# Substitutions in a minibinder against a putative ATP/GTP-binding protein

The surface covered by the binder lay on a putative ATP/GTP-binding protein from Actinomycetes. It comprised an exposed strand edge, neighbouring hydrophobic side chains and a short helix near the N-terminus. The second strand of the 63-residue minibinder paired with that edge, while its first helix rested alongside. All structures and binding outcomes described here were computed, not measured.

Target sequence: MAQIAIEQMHLSAINIGIAPEPGPDSIGLVGMPVWMWAKNPNAHTVGPITESASAGGITVTATATVLDITWDMGDGTEVVCNTAGTPYKPEFGRKDSPDCGHTYRKSSAGQTDDAYTVTATSSWVITWSGAGQTGTIRLDGLNRSTQIRIGEAQVLVN

Starting binder: MKKYEVLIRVEYSEDDTRYYYVEVPNAKNKEEATEKALDILKNLSFKNPEELKIEIVKVKELR

Predicted complex (target, then binder):
Amino acid sequence: MAQIAIEQMHLSAINIGIAPEPGPDSIGLVGMPVWMWAKNPNAHTVGPITESASAGGITVTATATVLDITWDMGDGTEVVCNTAGTPYKPEFGRKDSPDCGHTYRKSSAGQTDDAYTVTATSSWVITWSGAGQTGTIRLDGLNRSTQIRIGEAQVLVN
Amino acid sequence: MKKYEVLIRVEYSEDDTRYYYVEVPNAKNKEEATEKALDILKNLSFKNPEELKIEIVKVKELR
């Protein structure tokens, strides 16, 4: 069999960029802006990418690019972002993301590992041509997850 | 002839399930649209389609 053009693309879920950062040394706060983005975006995670496969003198060519990224925030909210998002930098302070963000209203206490599971799922459009035909395929389900902890502000003096 | 969109679920592994919305520009009915969509997807995406869990989820007639 000739190599299959879509398989050769090696399409992948985005690498998750999120602030506050995941991991044991980081905790966000209820009411504070969360920023989401595609970290180190490339042709395999956001496109565009074009591949061809040939067999018996017939060539099939396909081009894929990301349409949007759906963020399941773990608190019952989904956020659909039509961009790769804006990476957070400390100089932005407490601003909301300009294009892809969320604000939690409850702490993550009581969730699995006391953290929200955040899942980014990318949706792709693929156009193809070959053997005198053309067509469009949309691809969904390429996802990656991380966990973030969201705490409540506490009065330091009881 | 009508235009269809066929939603195909493909399980590559326990943690890798993908959903393909395959556009079929001309088919007589949903059964033909399904056959055409599977043929398109198998020719574009899979080396060994018999080793994958493939499910037709929905067949939708388009305008």

## 1. L41Y and K47S

The binder's helix residue L41 grazed target I137, and its loop residue K47 lay against target E7. Together, L41Y and K47S gave a worse predicted binder. Neither new residue kept a steady contact, and binder L44 lost target V60, although binder S45 gained a hydrogen bond to E7. The lost packing may have outweighed that bond.

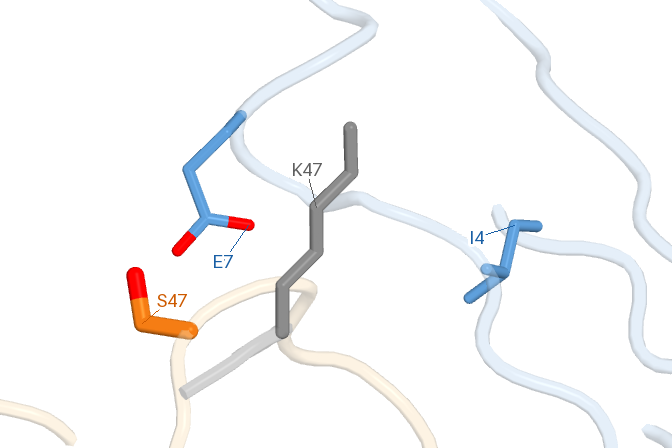
K47S near target I4 and E7, with the old side chain gray, the new one orange and target residues blue. Each close-up shows one of several predicted models, with close polar atoms joined by dashes; the text follows the consensus of the predictions, so the two can differ.

## 2. Y21P and V22L

In the binder's second strand, Y21 shared backbone hydrogen bonding and packing with target R138, while V22 touched target I137. The pair of substitutions greatly impaired predicted binding. The complex could not be modelled reliably. Proline lacks an amide hydrogen and probably disrupted strand pairing, though its effect was not isolated.

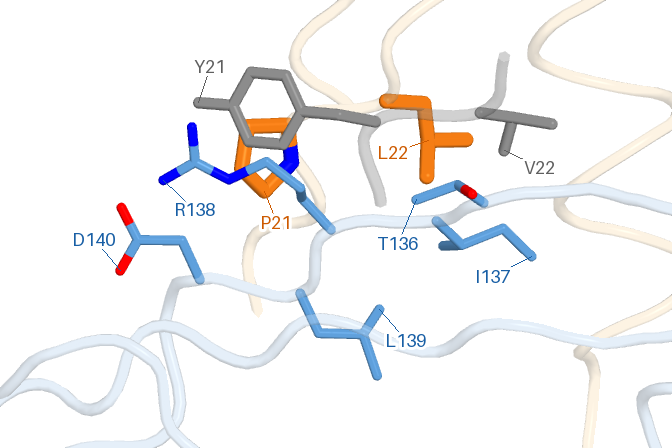
Y21P and V22L beside target residues T136 to D140.

## 3. E23R

Further along that strand, E23 was hydrogen-bonded to target T136, backbone to backbone. The predicted change in binding for E23R was negligible. Arginine kept this bond, which may explain why charge reversal was tolerated, although binder E5 lost its salt bridge to target R138.

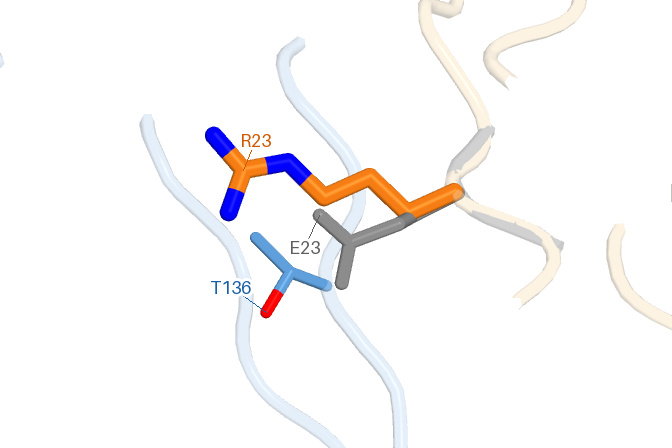
E23R beside target T136.

## 4. R18M

Binder R18, in the second strand, rested on target L139 and L142. The binder bearing R18M was predicted to stick far less well than the best design so far. Methionine kept both contacts and added target G141, so the contacts did not explain the loss. Arginine's charge may have mattered.

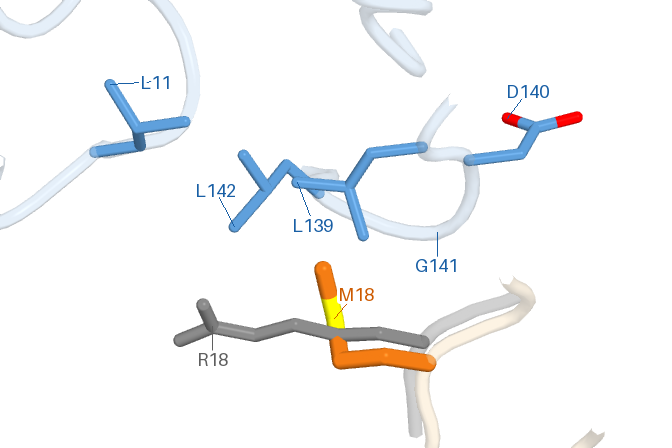
R18M among target L11, L139, D140, G141 and L142.

## 5. R18Y and K47Y

Tyrosines replaced binder R18, which touched target L139 and L142, and binder K47, which touched target E7. Carrying both, the binder formed a much weaker modelled interaction. No dependable bound arrangement emerged. Removing positive charges near acidic target residues was one possible cause.

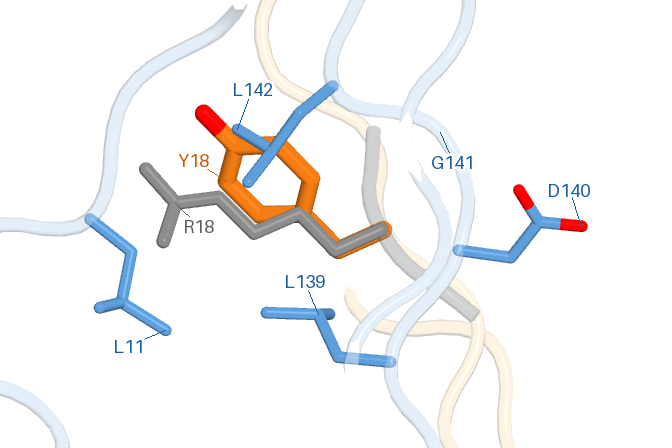
R18Y near target L139, D140 and L142.

## 6. L41G and K47S

This step shortened binder L41, which brushed target I137, and binder K47, which met target E7. The expected effect was much weaker binding. The binder could not be placed with confidence. Glycine may have destabilized the helix, since K47S had cost less when paired with L41Y.

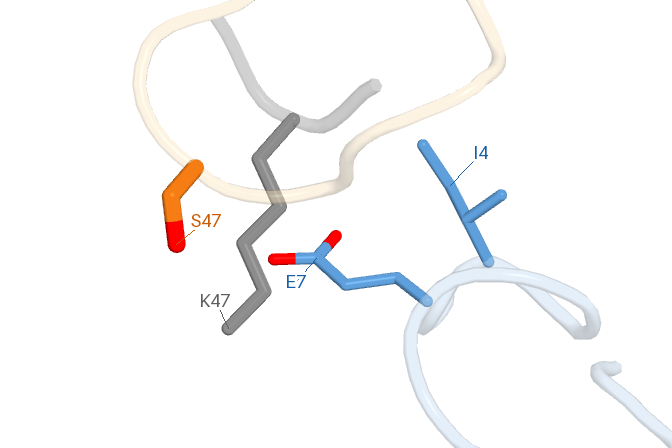
K47S near target I4 and E7, with the variant overlaid on the earlier design's pose.

## 7. Y20Q and S45F

Binder strand residue Y20 covered target I137 and L139, while helix residue S45 skimmed target I4, I6 and E7. Y20Q with S45F made a far worse predicted binder. Its position on the target was uncertain. Losing an aromatic ring over hydrophobic residues, crowding the helix contact, or both could have been responsible.

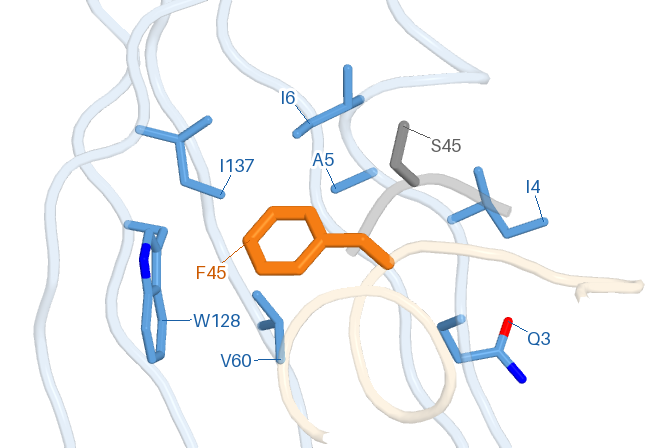
S45F near target residues Q3 to I6, V60, W128 and I137.

## 8. L41S and I54A

Binder L41 had only a marginal contact with target I137, and I54, in the binder's third strand, had no persistent contact. These substitutions hardly moved predicted binding. Neither new residue engaged the target. Binder L44 lost packing with target I6 and V60, as did binder K47 with target E7, so the contacts did not account for the tolerance.

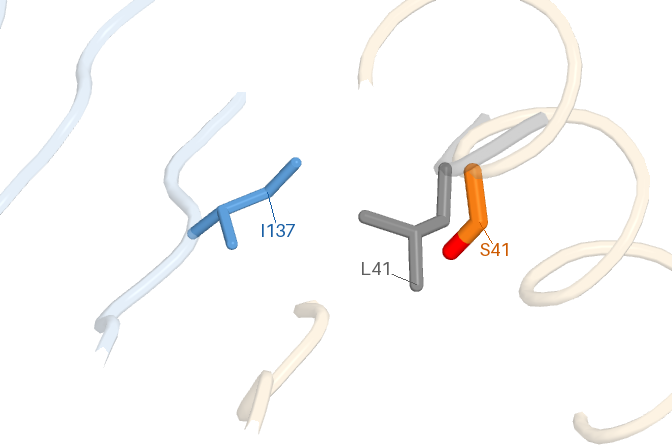
L41S beside target I137.

## 9. R18P and S45A

Binder R18 lay on target L139 and L142, and binder S45 lightly touched target I4, I6 and E7. The computed change for R18P with S45A was a decrease in binding. Alanine retained the light contacts, but proline reached only L139, and binder Y19 stopped packing against target D140. Distortion of the strand by proline was a plausible cause.

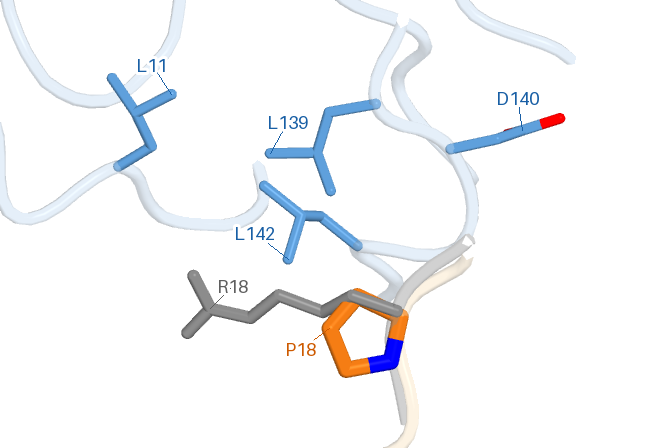
R18P near target L11, L139, D140 and L142.

## 10. Y19K

In the binder's second strand, Y19 leaned on target D140, and their backbones were hydrogen-bonded. The binder bearing Y19K was predicted to hold the target far better than the best design so far, and the substitution was carried forward. Lysine kept the backbone bond without the packing. New backbone hydrogen bonds joined binder N43 to target Q3 and binder L44 to target A5. A positive charge probably suited the acidic D140, although no salt bridge appeared.

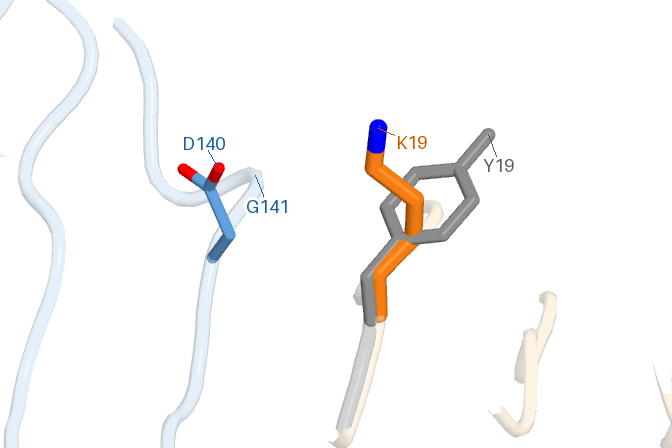
Y19K beside target D140 and G141.

## 11. K19S and E23S

Binder K19 and E23 paired with the backbones of target D140 and T136, respectively, and E23 also packed against T136. With serine at both positions, the modelled interaction was much weaker. The strand pairing survived, but the packing on T136 and the bond from binder N43 to target Q3 disappeared. Lost charge near D140 or poorer strand stability may have contributed.

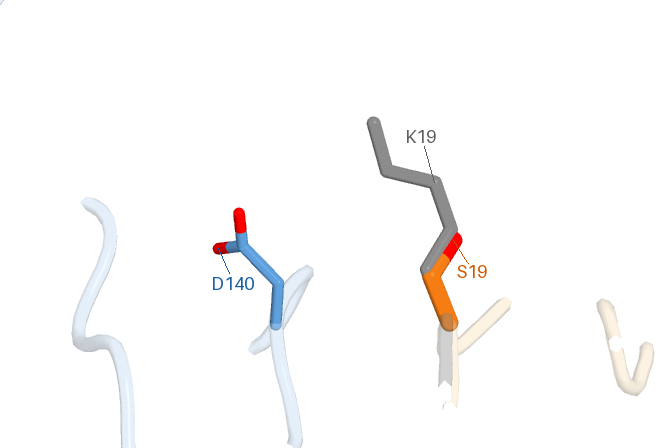
K19S beside target D140.

## 12. N43T

N43, in the binder's helix, made a backbone hydrogen bond with target Q3. N43T was expected to weaken binding greatly. Threonine lost the bond and only brushed target I4. Its branched side chain may have altered the local backbone shape, at a cost in this particular design.

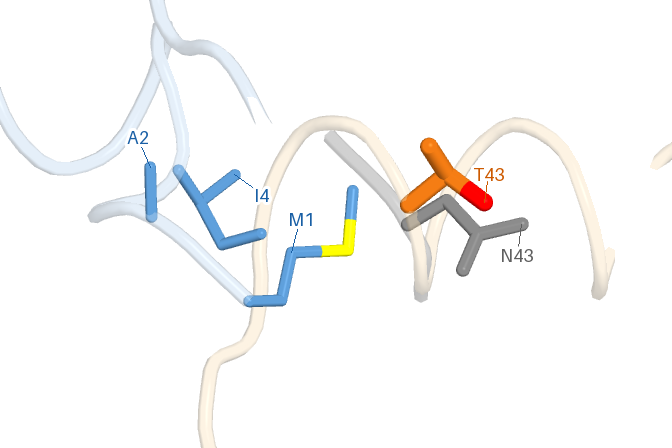
N43T near target M1, A2 and I4.

## 13. Y20W and S45A

Binder Y20 sat on target I137 and L139, while binder S45 made glancing contact with target I4, I6 and E7. Y20W with S45A produced a better predicted binder, and both joined Y19K in the best design so far. Tryptophan kept the old contacts and reached target I6, against which alanine also settled. Fuller burial of I6 probably helped, but the substitutions' separate contributions were unresolved.

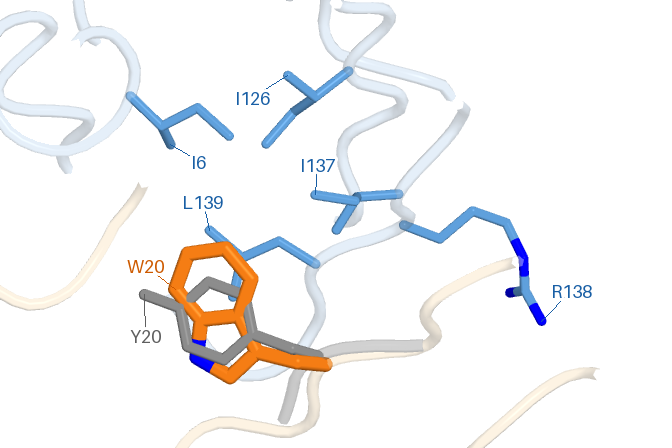
Y20W among target I6, I126, I137, R138 and L139.

## 14. L44V

Binder helix residue L44 nestled against target I6, V60 and W128 and bonded to the backbones of target A5, I6 and E7. L44V impaired predicted binding. Valine kept the packing partners but retained backbone bonding only to I6. The shorter, β-branched residue may have positioned the helix end less well.

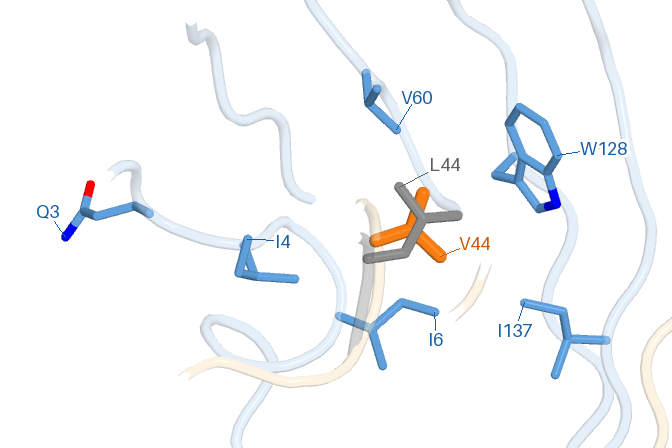
L44V among target I6, V60, W128 and I137.

## 15. P25K and K47A

Of these binder loop residues, P25 had no lasting target contact and K47 touched target E7. The computed change in binding was close to none. K25 hydrogen-bonded to target T134, A47 still met E7, and binder E23 gained a hydrogen bond to the backbone of target T136. The effects were probably minor or offsetting, and neither substitution was kept.

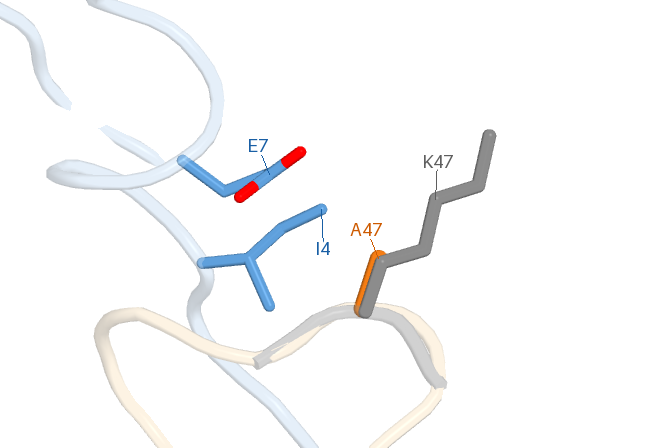
K47A near target I4 and E7.

## 16. W20L and E23D

Binder W20 spanned target I6, I137 and L139, while binder E23 paired with and rested against target T136. Bearing W20L and E23D, the binder was predicted to stick far worse. Neither L20 nor binder A45 packed against I6, and D23 kept only its backbone bond. Uncovering I6 was a likely factor, though aspartate's low preference for strands could also have contributed.

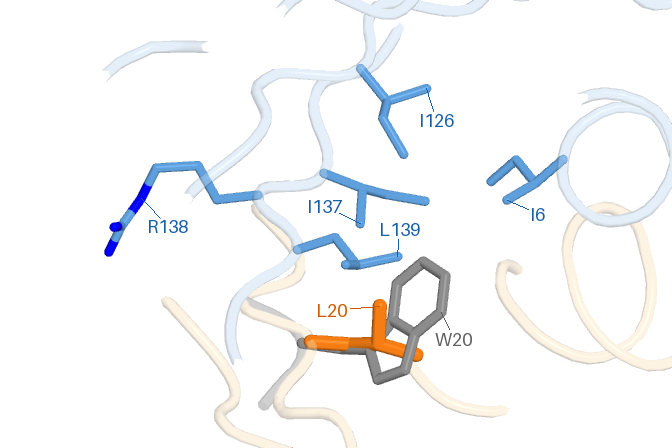
W20L among target I6, I126, I137 and L139.

## 17. E23L

This step replaced only binder E23, the backbone and packing partner of target T136. With E23L, the modelled interaction roughly matched that of the best design so far. Leucine preserved both contacts, and binder K47 reached target I4. As with E23R, the negative charge appeared dispensable.

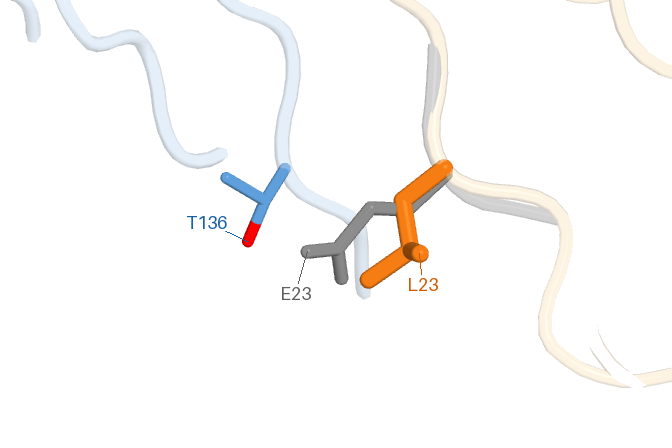
E23L beside target T136.

## 18. E5D

E5, in the binder's first strand, formed a salt bridge with target R138. E5D was expected to leave binding about as strong as before. The shorter aspartate made no stable contact, suggesting that the bridge contributed little, consistent with its loss in step 3.

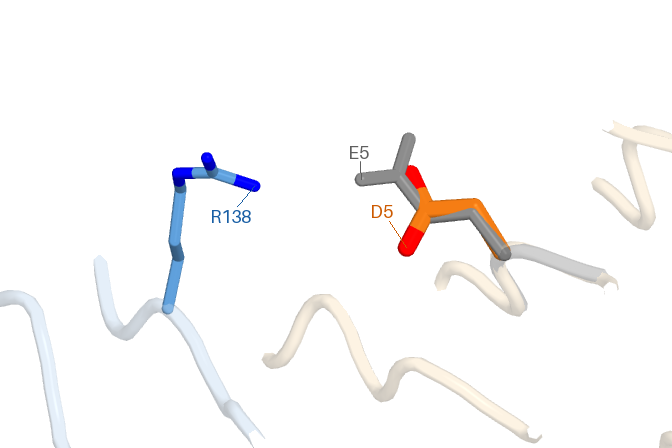
E5D near target R138.

## 19. P25K and N43T

Binder P25 made no regular target contact, and binder N43 bonded to the backbone of target Q3. P25K with N43T brought essentially no change in predicted binding. Threonine again lost that bond and grazed target I4. However, K25 hydrogen-bonded to target T134, including its backbone, and binder E23 gained a bond to the backbone of target T136. These gains, or the presence of W20 and A45, may have offset the penalty seen in step 12.

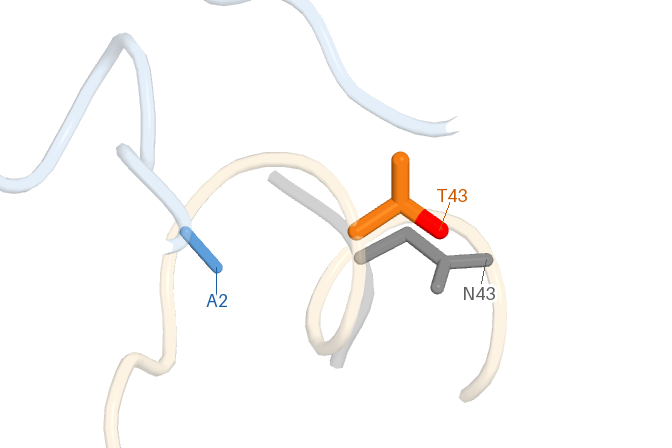
N43T near target A2.

## The best design

The best design overall came from step 13 and carried Y19K, Y20W and S45A. Its predicted binding was far better than that of the starting binder, and its interface was modelled with confidence.

Final binder: MKKYEVLIRVEYSEDDTRKWYVEVPNAKNKEEATEKALDILKNLAFKNPEELKIEIVKVKELR

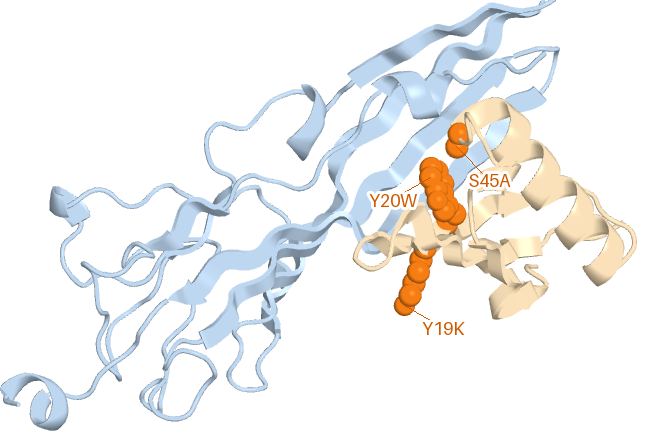
The final complex, with the target pale blue, the binder pale orange and the side chains changed by Y19K, Y20W and S45A as orange spheres.

## What the target wants from a binder

The predictions favored a binder strand whose positions 19, 21 and 23 paired with the backbones of target D140, R138 and T136. Arginine was preferred at binder position 18 and lysine at 19, suggesting a benefit from positive charge near D140. Position 23 accepted glutamate, arginine or leucine.

They also favored hydrophobic cover between the target's strand edge and its N-terminal helix. A large aromatic residue at binder position 20, together with alanine at 45, covered target I6, I137 and L139, alongside binder V22 on I137 and I40 on target W128. Leucine at binder position 44 packed against target I6, V60 and W128 and, with N43, held the backbone of the target's N-terminal segment. The salt bridge from binder E5 appeared optional.

The predictions disfavored methionine at binder position 18, valine at 44 and, in one of two settings, threonine at 43. Proline in the pairing strand, glycine at 41, smaller residues at 20, serine or aspartate at 23 and phenylalanine at 45 also accompanied weaker predicted binding, although each was tested only alongside another substitution.